# Designing a minibinder against RimI

The target is RimI, the ribosomal protein S18 acetylase, from Bacteroidota; the sequence may cover just one domain. Its binding site takes in a strand surface, a proline-containing loop and a region rich in acidic and aromatic residues.

Target sequence: MKIRAYQSTDQAAVMELLRLNTPTYFAPEESQDLRYYLDNEREYYFVVEENGTVVGCGGFNCADCPPDTAKISWDIFHPDSQGKGLGTALLKYRLEQLQAMGICNVVVRTSQLVYCFYEKLGFKLVYQQPNYWAEGFDLYQMLLILEQTPFDTH

Starting 77-residue minibinder: MSELIKEILERLSPVFSDEELAEVAARLELWDDDFLRRFLAEVNSLSDSDMKKWIGFVFFDGGYFAEGKNKNDKRRR

In silico complex, binder last:
């Protein structure tokens, strides 16, 4: 398993990951949102490879967040690769980078179908809205507050 | 309600309505003391203006700024 930066040549593979998770975890109309994100809003985005094949993706954004805050963005994993700890590995990889950047507040916008994954990693539910993404797909907004780096305790 | 939750609500009260505070309070009751302490430290470190923006982003779907960006019906996962 390898985590690397997203390149524009990965767009077809990332869109396929979304298709494979639709309609189980995402609504069909969300494909245009992901394309728009990849073309116009992407900041730090990564792919997960197994044996040279892209099997997962996810990133984070800071520009539209309050100070000291980032948002986890567009986590999508191949159905056959779910439950293998790849999502956990990619999330921890990003949290380490955020902590090194001095960012302590991490937000994720997920659904009632997926939120338990983030809950197990310490995220707390802070807001929910029924049918936000589409009918049957609720917003579950969650917050993680990271600890300060050890050098601040001197 | 716990003392930590009372402190948080008092800190938020200058800039949020009673309805908004009630929604925040309902979520705070679900959190453990360690998370409440971290949250209190965050809101105490901010100006009233920055706190309003941060709570709006965290609790209310991004507040005033998110509304402008969502005008074209684009959702952000």
């Amino acid at each position: 398993m390898k985590i690397r930066a997203y390149q524009s040549t990965d767009q077809a593979a990332v869109m396929e990951l979304l298709r494979l998770n639709t309609p189980t975890y995402f609504a069909p109309e969300e494909s245009q949102d992901l394309r728009y994100y990849l073309d116009n809003e992407r900041e730090y985005y990564f792919v997960v490879e197994e044996n040279g094949t892209v099997v997962g993706c996810g990133g984070f954004n800071c520009a539209d967040c309050p100070p000291d805050t980032a948002k986890i963005s567009w986590d999508i994993f191949h159905p056959d690769s779910q439950g293998k700890g790849l999502g956990t590995a990619l999330l921890k990889y990003r949290l380490e980078q955020l902590q090194a950047m001095g960012i302590c507040n991490v937000v994720v916008r997920t659904s009632q179908l997926v939120y338990c994954f983030y809950e197990k990693l310490g995220f707390k539910l802070v807001y929910q809205q029924p049918n936000y993404w589409a009918e049957g797909f609720d917003l579950y907004q969650m917050l993680l507050i990271l600890e300060q780096t050890p050098f601040d305790t001197h | 309600m716990s003392e930590l939750i009372k402190e948080i609500l008092e800190r938020l009260s200058p800039v949020f309505s009673d309805e908004e505070l009630a929604e925040v309070a309902a979520r705070l009751e679900l959190w453990d003391d360690d998370f409440l302490r971290r949250f209190l430290a965050e809101v105490n470190s901010l100006s009233d203006s920055d706190m309003k923006k941060w709570i709006g982003f965290v609790f209310f779907d991004g507040g005033y700024f998110a509304e402008g960006k969502n005008k074209n019906d684009k959702r952000r996962r």

None of these binders has been made or tested, so all structures and binding effects are predictions. Replacements are always in the binder, and each candidate is built from the best design so far and compared with it.

## The target's proline loop

Problem: Would adopting L46F improve predicted binding?

Solution: Yes, an improvement, and it is carried forward. The binder's loop residue L46 has no stable contact, whereas F46 brushes target P67, D68 and N105. The larger ring may reach surface that leucine misses, though such light contact is only a partial explanation.

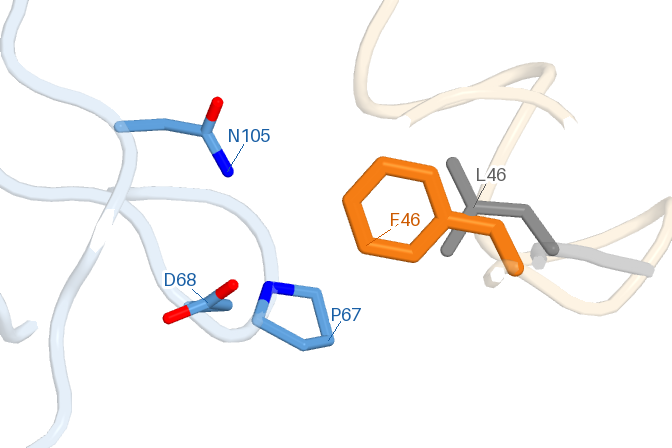
L46F near target P67, D68 and N105, with the old side chain gray, the new one orange and target residues blue. Each close-up shows one of several predicted models, with close polar atoms joined by dashes; the description keeps to bonds found in a majority of the models.

Problem: Is F57L expected to be neutral for binding?

Solution: No, it is predicted to be highly detrimental. On binder helix 4, F57 lies against target C65, P66, T69 and V107. Leucine keeps the backbone hydrogen bond to target Q141 but, of that patch, reaches only P66. It probably leaves the ring's space underfilled.

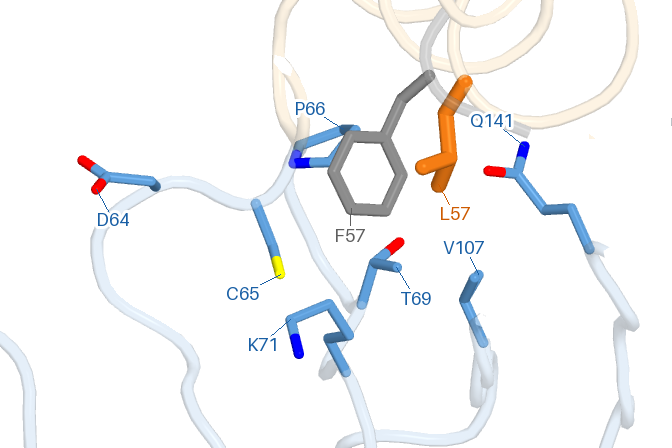
F57L among target C65, P66, T69, V107 and Q141.

## Helices 2 and 3 along the target's strands

Problem: Is it correct that R38Q outperforms the best design so far in modelled binding?

Solution: Incorrect; performance is on par. Glutamine on binder helix 3 gives up arginine's salt bridge to target E147 but still rests on target I145 and hydrogen bonds to its backbone. The salt bridge appears dispensable.

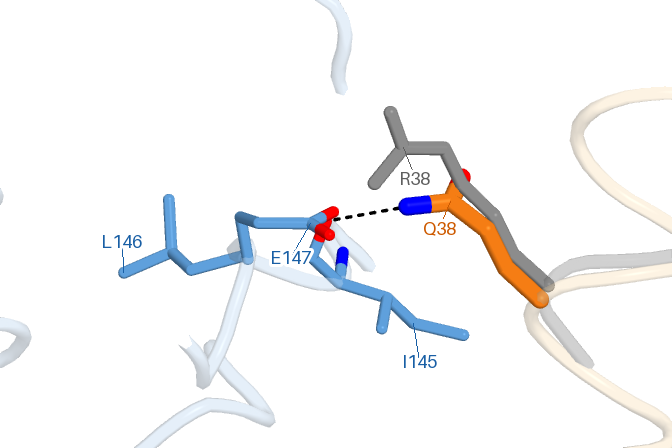
R38Q beside target I145 and E147.

Problem: How would you describe the predicted impact of R38E?

Solution: Negative, most likely. Glutamate still touches target I145 but loses both the salt bridge and the backbone hydrogen bond. Unlike arginine or glutamine, it cannot donate that bond, which may explain the difference, as may its negative charge near target E147.

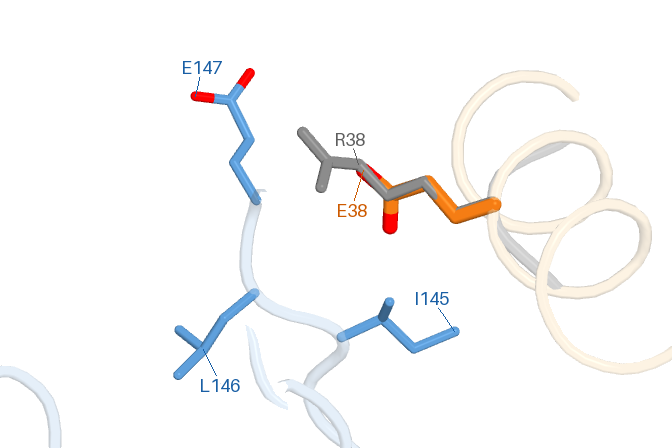
R38E beside target I145 and E147.

Problem: What is the computed binding outcome of R27E?

Solution: A reduction. On binder helix 2, R27 hydrogen bonds to the backbone of target V126 and leans on Y127. Glutamate merely rests against V126, suggesting that a longer side chain with a hydrogen bond donor suits this strand better.

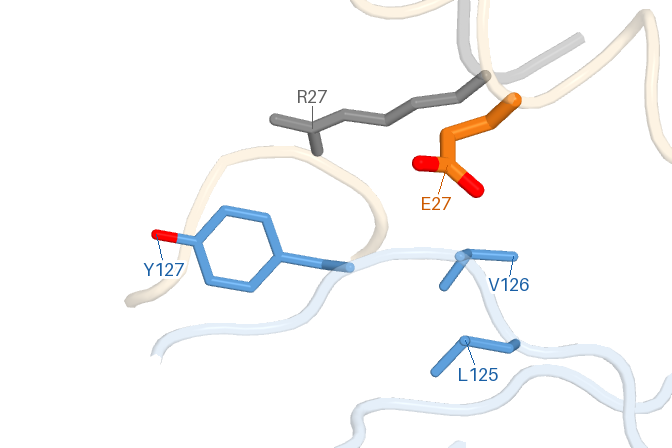
R27E near target V126 and Y127.

Problem: Is the R27W variant predicted to bind less or more avidly than the best design so far?

Solution: About equally avidly. Tryptophan preserves the backbone bond to target V126 and spreads across L125 through Q128. Positive charge seems unnecessary here, and the wider contact brings no evident gain, so R27 stays.

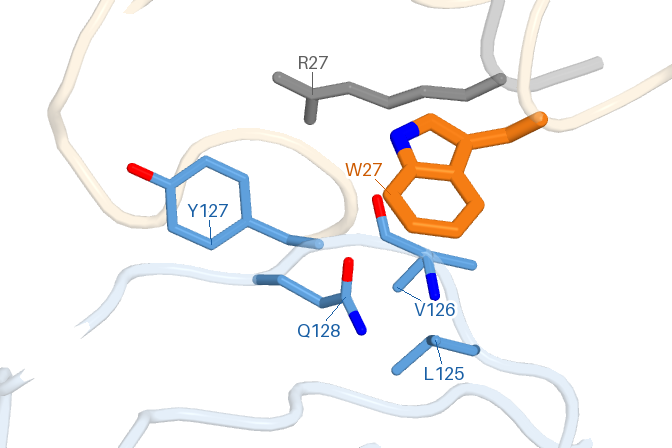
R27W along target L125, V126, Y127 and Q128.

## The binder's tail and helix 3

Problem: Would switching to R76N improve modelled binding?

Solution: No, it is a lateral change. In the binder's tail, R76 makes a backbone hydrogen bond to target R109. Asparagine instead touches target Y37 and hydrogen bonds to E41 and W74, apparently an even trade.

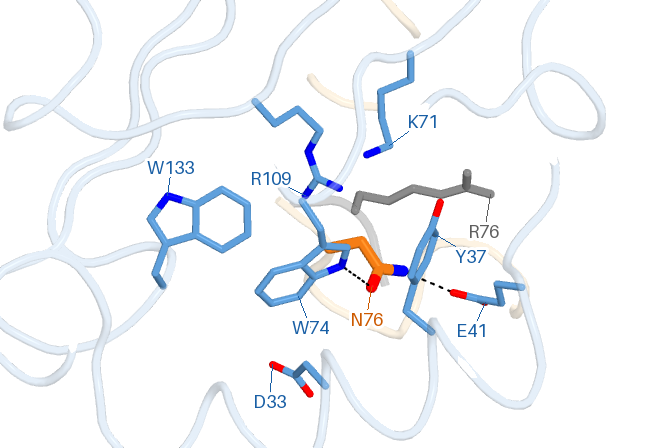
R76N near target Y37, E41, W74 and R109.

Problem: Is F35I a neutral change as far as predicted binding goes?

Solution: No, it is strongly detrimental in the model. F35, on binder helix 3, spans target K124, L143 and I145, while isoleucine reaches only K124. Binder W54 also loses target L143, and binder E42 loses I145. The ring likely anchors a larger hydrophobic cluster.

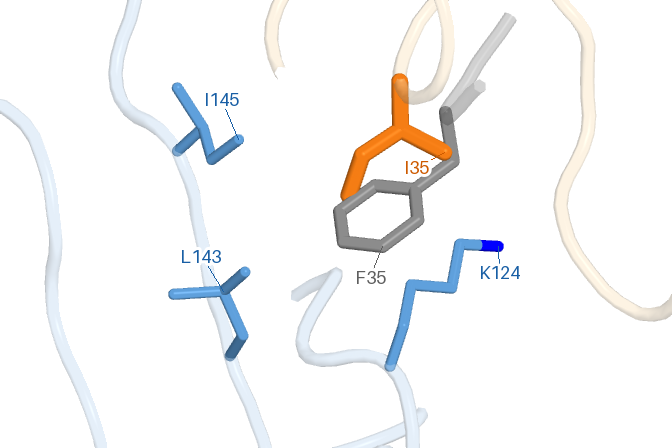
F35I facing target K124, L143 and I145.

Problem: Is it correct that combining E42Y, F60I, K74H and R75K improves predicted binding?

Solution: Incorrect; it underperforms badly. Y42 on binder helix 3 hydrogen bonds to target T69 rather than N105, and binder W54 loses its own bond to T69. In the tail, I60 gives up light contact with target Y127 and Q141, while H74 and K75 gain bonds to target E41 and Y132. Binder R27 and W31 lose their bonds to the target's strand backbone. Disturbed existing contacts may outweigh the new ones, but no single replacement can be blamed.

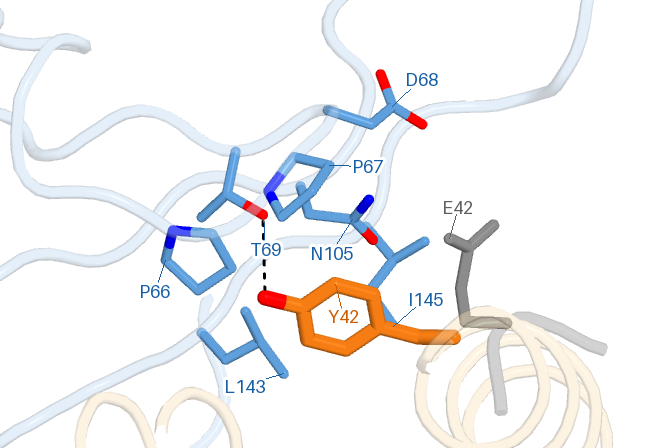
E42Y near target T69, N105, L143 and I145.

Problem: What impact is D73E expected to have on binding?

Solution: Negligible, most likely. Neither acid holds a lasting contact from this tail position, so the extra length seems to have nothing to act on.

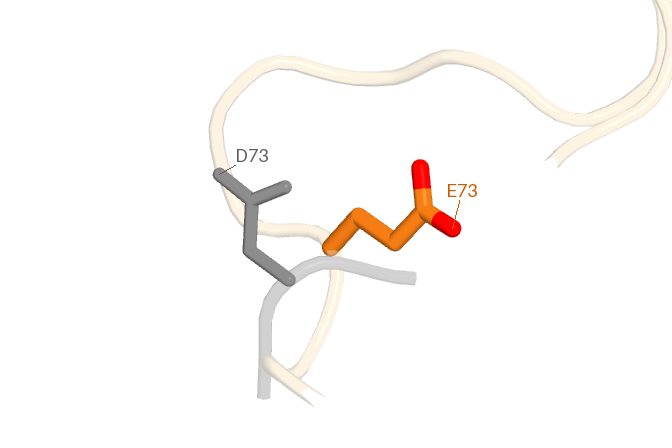
D73E, with the old binder laid onto the new pose and no target residue close enough to draw.

## Helix 4 beside the proline loop

Problem: What is the predicted outcome of D50E?

Solution: No meaningful shift. D50 on binder helix 4 rests against target P67, and glutamate only grazes it. This contact appears to contribute little.

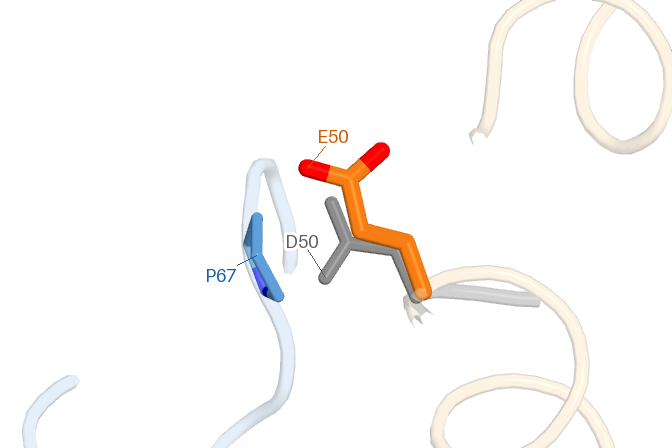
D50E beside target P67.

Problem: Is the W54F variant expected to bind less or more avidly than the best design so far?

Solution: More avidly, and it is carried forward with L46F. On helix 4, tryptophan touches target P66, N105 and L143 and hydrogen bonds to T69. Phenylalanine retains only N105, while binder F59 gains contact with target V126. A smaller ring may let the helix settle better, but the contacts do not clearly explain the gain.

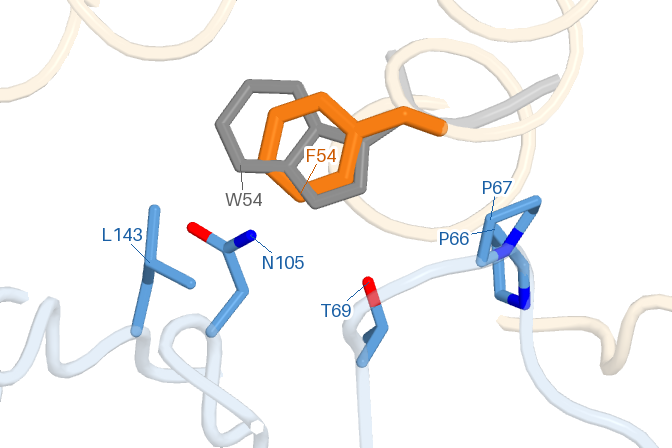
W54F among target P66, T69, N105 and L143.

Problem: With F54 in place, would F57L improve predicted binding?

Solution: No, a setback. Leucine again loses target C65, T69 and V107. Binder F46 and F54 pick up target P67 and P66, but this apparently cannot make up for the missing ring.

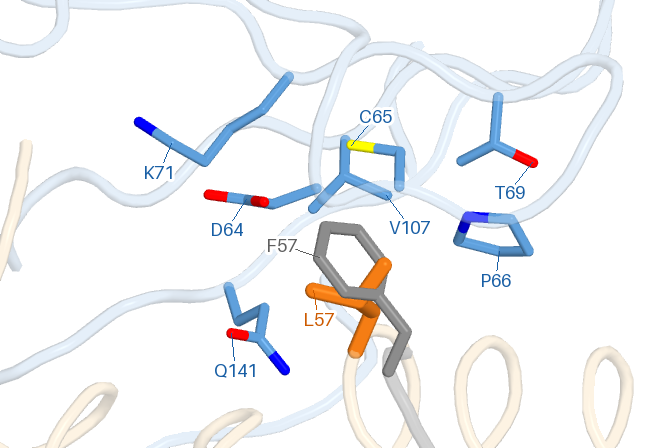
F57L near target C65, P66, T69 and V107.

## The strand surface and the acidic, aromatic region

Problem: Is the combination of L30V, W31E, F35Y and F65Y neutral in the model?

Solution: No, it is predicted to be very detrimental. V30, on binder helix 2, loses target L125. In the next loop, E31 loses tryptophan's contact with target V126 and its bond to the L125 backbone. Y35 loses target L143 and I145, and binder position 65 stays out of contact. The hold on the strands seems to unravel, though the individual effects cannot be separated.

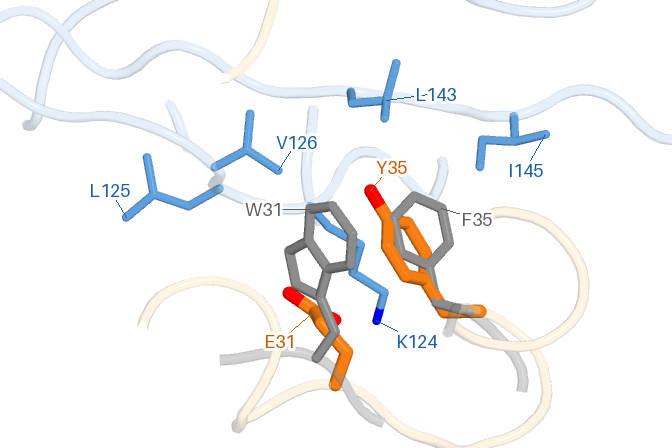
F35Y and W31E facing target K124, L125, V126, L143 and I145.

Problem: Is it correct that R75D outperforms the best design so far in computed binding?

Solution: Incorrect; the two are on par. Here R75 forms a salt bridge with target D33 and lies against Y132 and W133, whereas aspartate touches only R109. Arginine's contacts vary between models, so this may be a mobile tail position that contributes little.

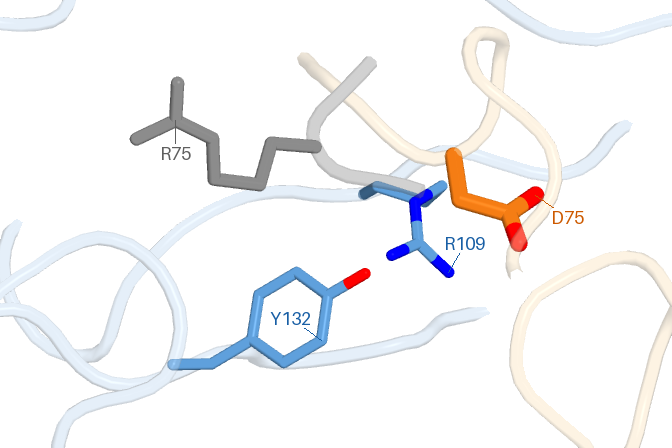
R75D near target R109 and Y132, with the old binder laid onto the new pose.

Problem: How would you describe the predicted impact of E42V, G56M, F65Q and R76F together?

Solution: Positive, most likely, and all four are carried forward. V42 keeps contact with target N105 and I145, giving up a hydrogen bond to N105 but removing a negative charge near target D68. F76 trades salt bridges to target E41 and D64 for a place against D33, Y36, Y37 and W74. Binder M56 and Q65 make no lasting contact. Reduced repulsion and aromatic packing are plausible reasons, but neither is isolated.

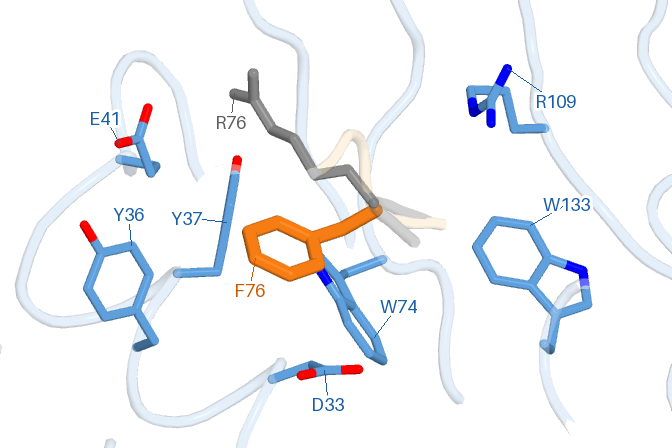
R76F among target D33, Y36, Y37, E41 and W74.

Problem: What is the expected binding outcome of N72T?

Solution: No appreciable shift. Neither small polar side chain engages the target from this tail position, which probably explains the tolerance.

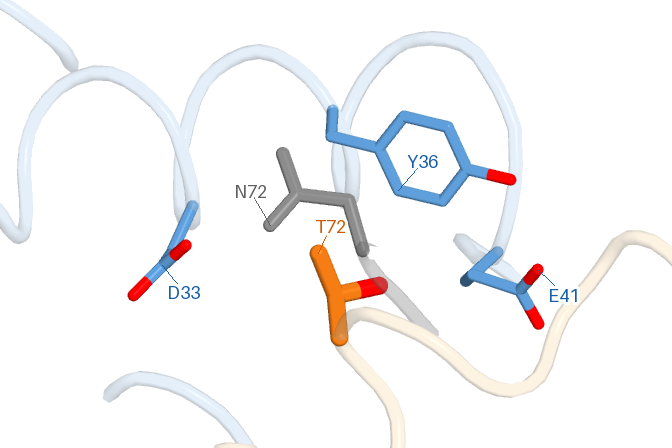
N72T near target D33, Y36 and E41, with the old binder laid onto the new pose.

Problem: Is a candidate with W31S, R38E, K53Y and N72E predicted to bind less or more avidly?

Solution: Less avidly. S31 loses all of tryptophan's strand contacts, and E38 loses the backbone bond to target I145 while bringing like charge near E147. Y53 on helix 4 gains target D64, C65 and P66, and E72 touches target Y36, apparently without compensating. R38E is unfavorable alone and probably contributes, but the others' shares are unknown.

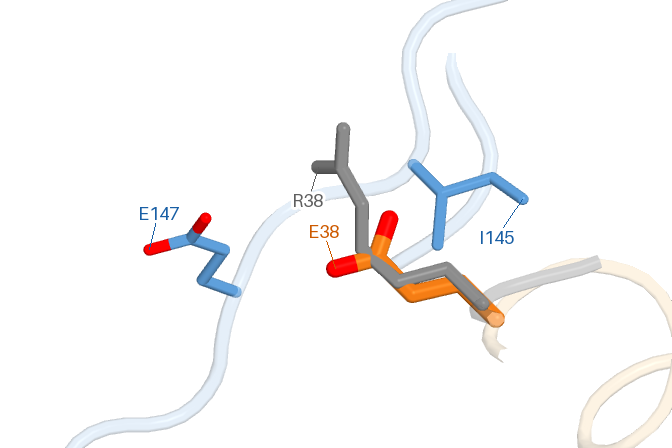
R38E beside target I145 and E147.

Problem: Would adopting F39R, F54Y, F59M and R77Y improve predicted binding?

Solution: No, a major setback, and the model cannot place this binder reliably. Beforehand, binder F39 covers target L143 and I145, F54 touches P66 and N105, and F59 touches V126. The terminal R77 lies against target F26, W74 and W133 and forms a salt bridge with E30. Altering so many contact points may remove too much support, but there are no dependable new contacts to show which matters.

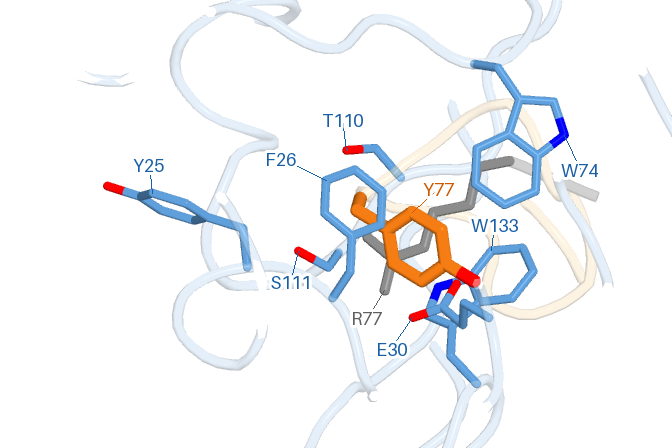
R77Y near target F26, E30, W74 and W133, with the variant laid onto the earlier design's pose.

## The whole interface

The best design overall carries E42V, L46F, W54F, G56M, F65Q and R76F. It is predicted to bind far better than the starting design, with a confidently modelled interface.

Final sequence: MSELIKEILERLSPVFSDEELAEVAARLELWDDDFLRRFLAVVNSFSDSDMKKFIMFVFFDGGYQAEGKNKNDKRFR

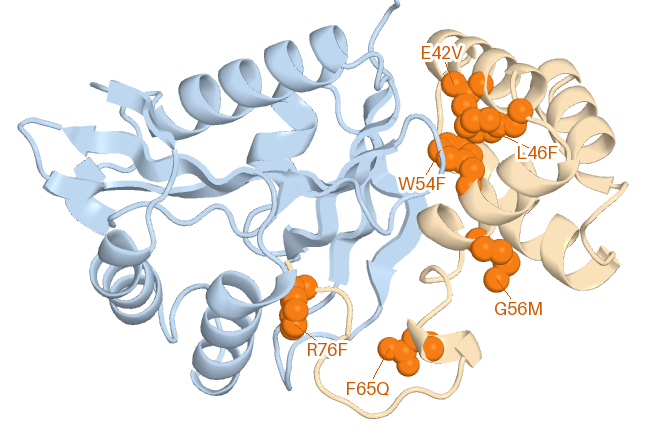
The final complex, with the target pale blue, the binder pale orange and side chains that differ from the start as orange spheres.

The predictions favor phenylalanine at binder position 35, across target K124, L143 and I145, and at 57, against target C65, P66, T69 and V107. The smaller aliphatic side chains tried there are best avoided. Near the proline loop, phenylalanine is also preferred to leucine at 46 and to tryptophan at 54.

At binder positions 27 and 38, the models favor side chains able to donate a hydrogen bond to the target's backbone. Positive charge is optional, but glutamate is disfavored. Binder W31, F39, F59 and R77 look worth keeping, and V42 and F76 look useful, although the evidence for these comes only from combined replacements. Positions 50, 72, 73 and 75 tolerate the single replacements tried. Overall, the predictions favor well-fitted aromatic rings on the target's hydrophobic patches over simply adding contacts.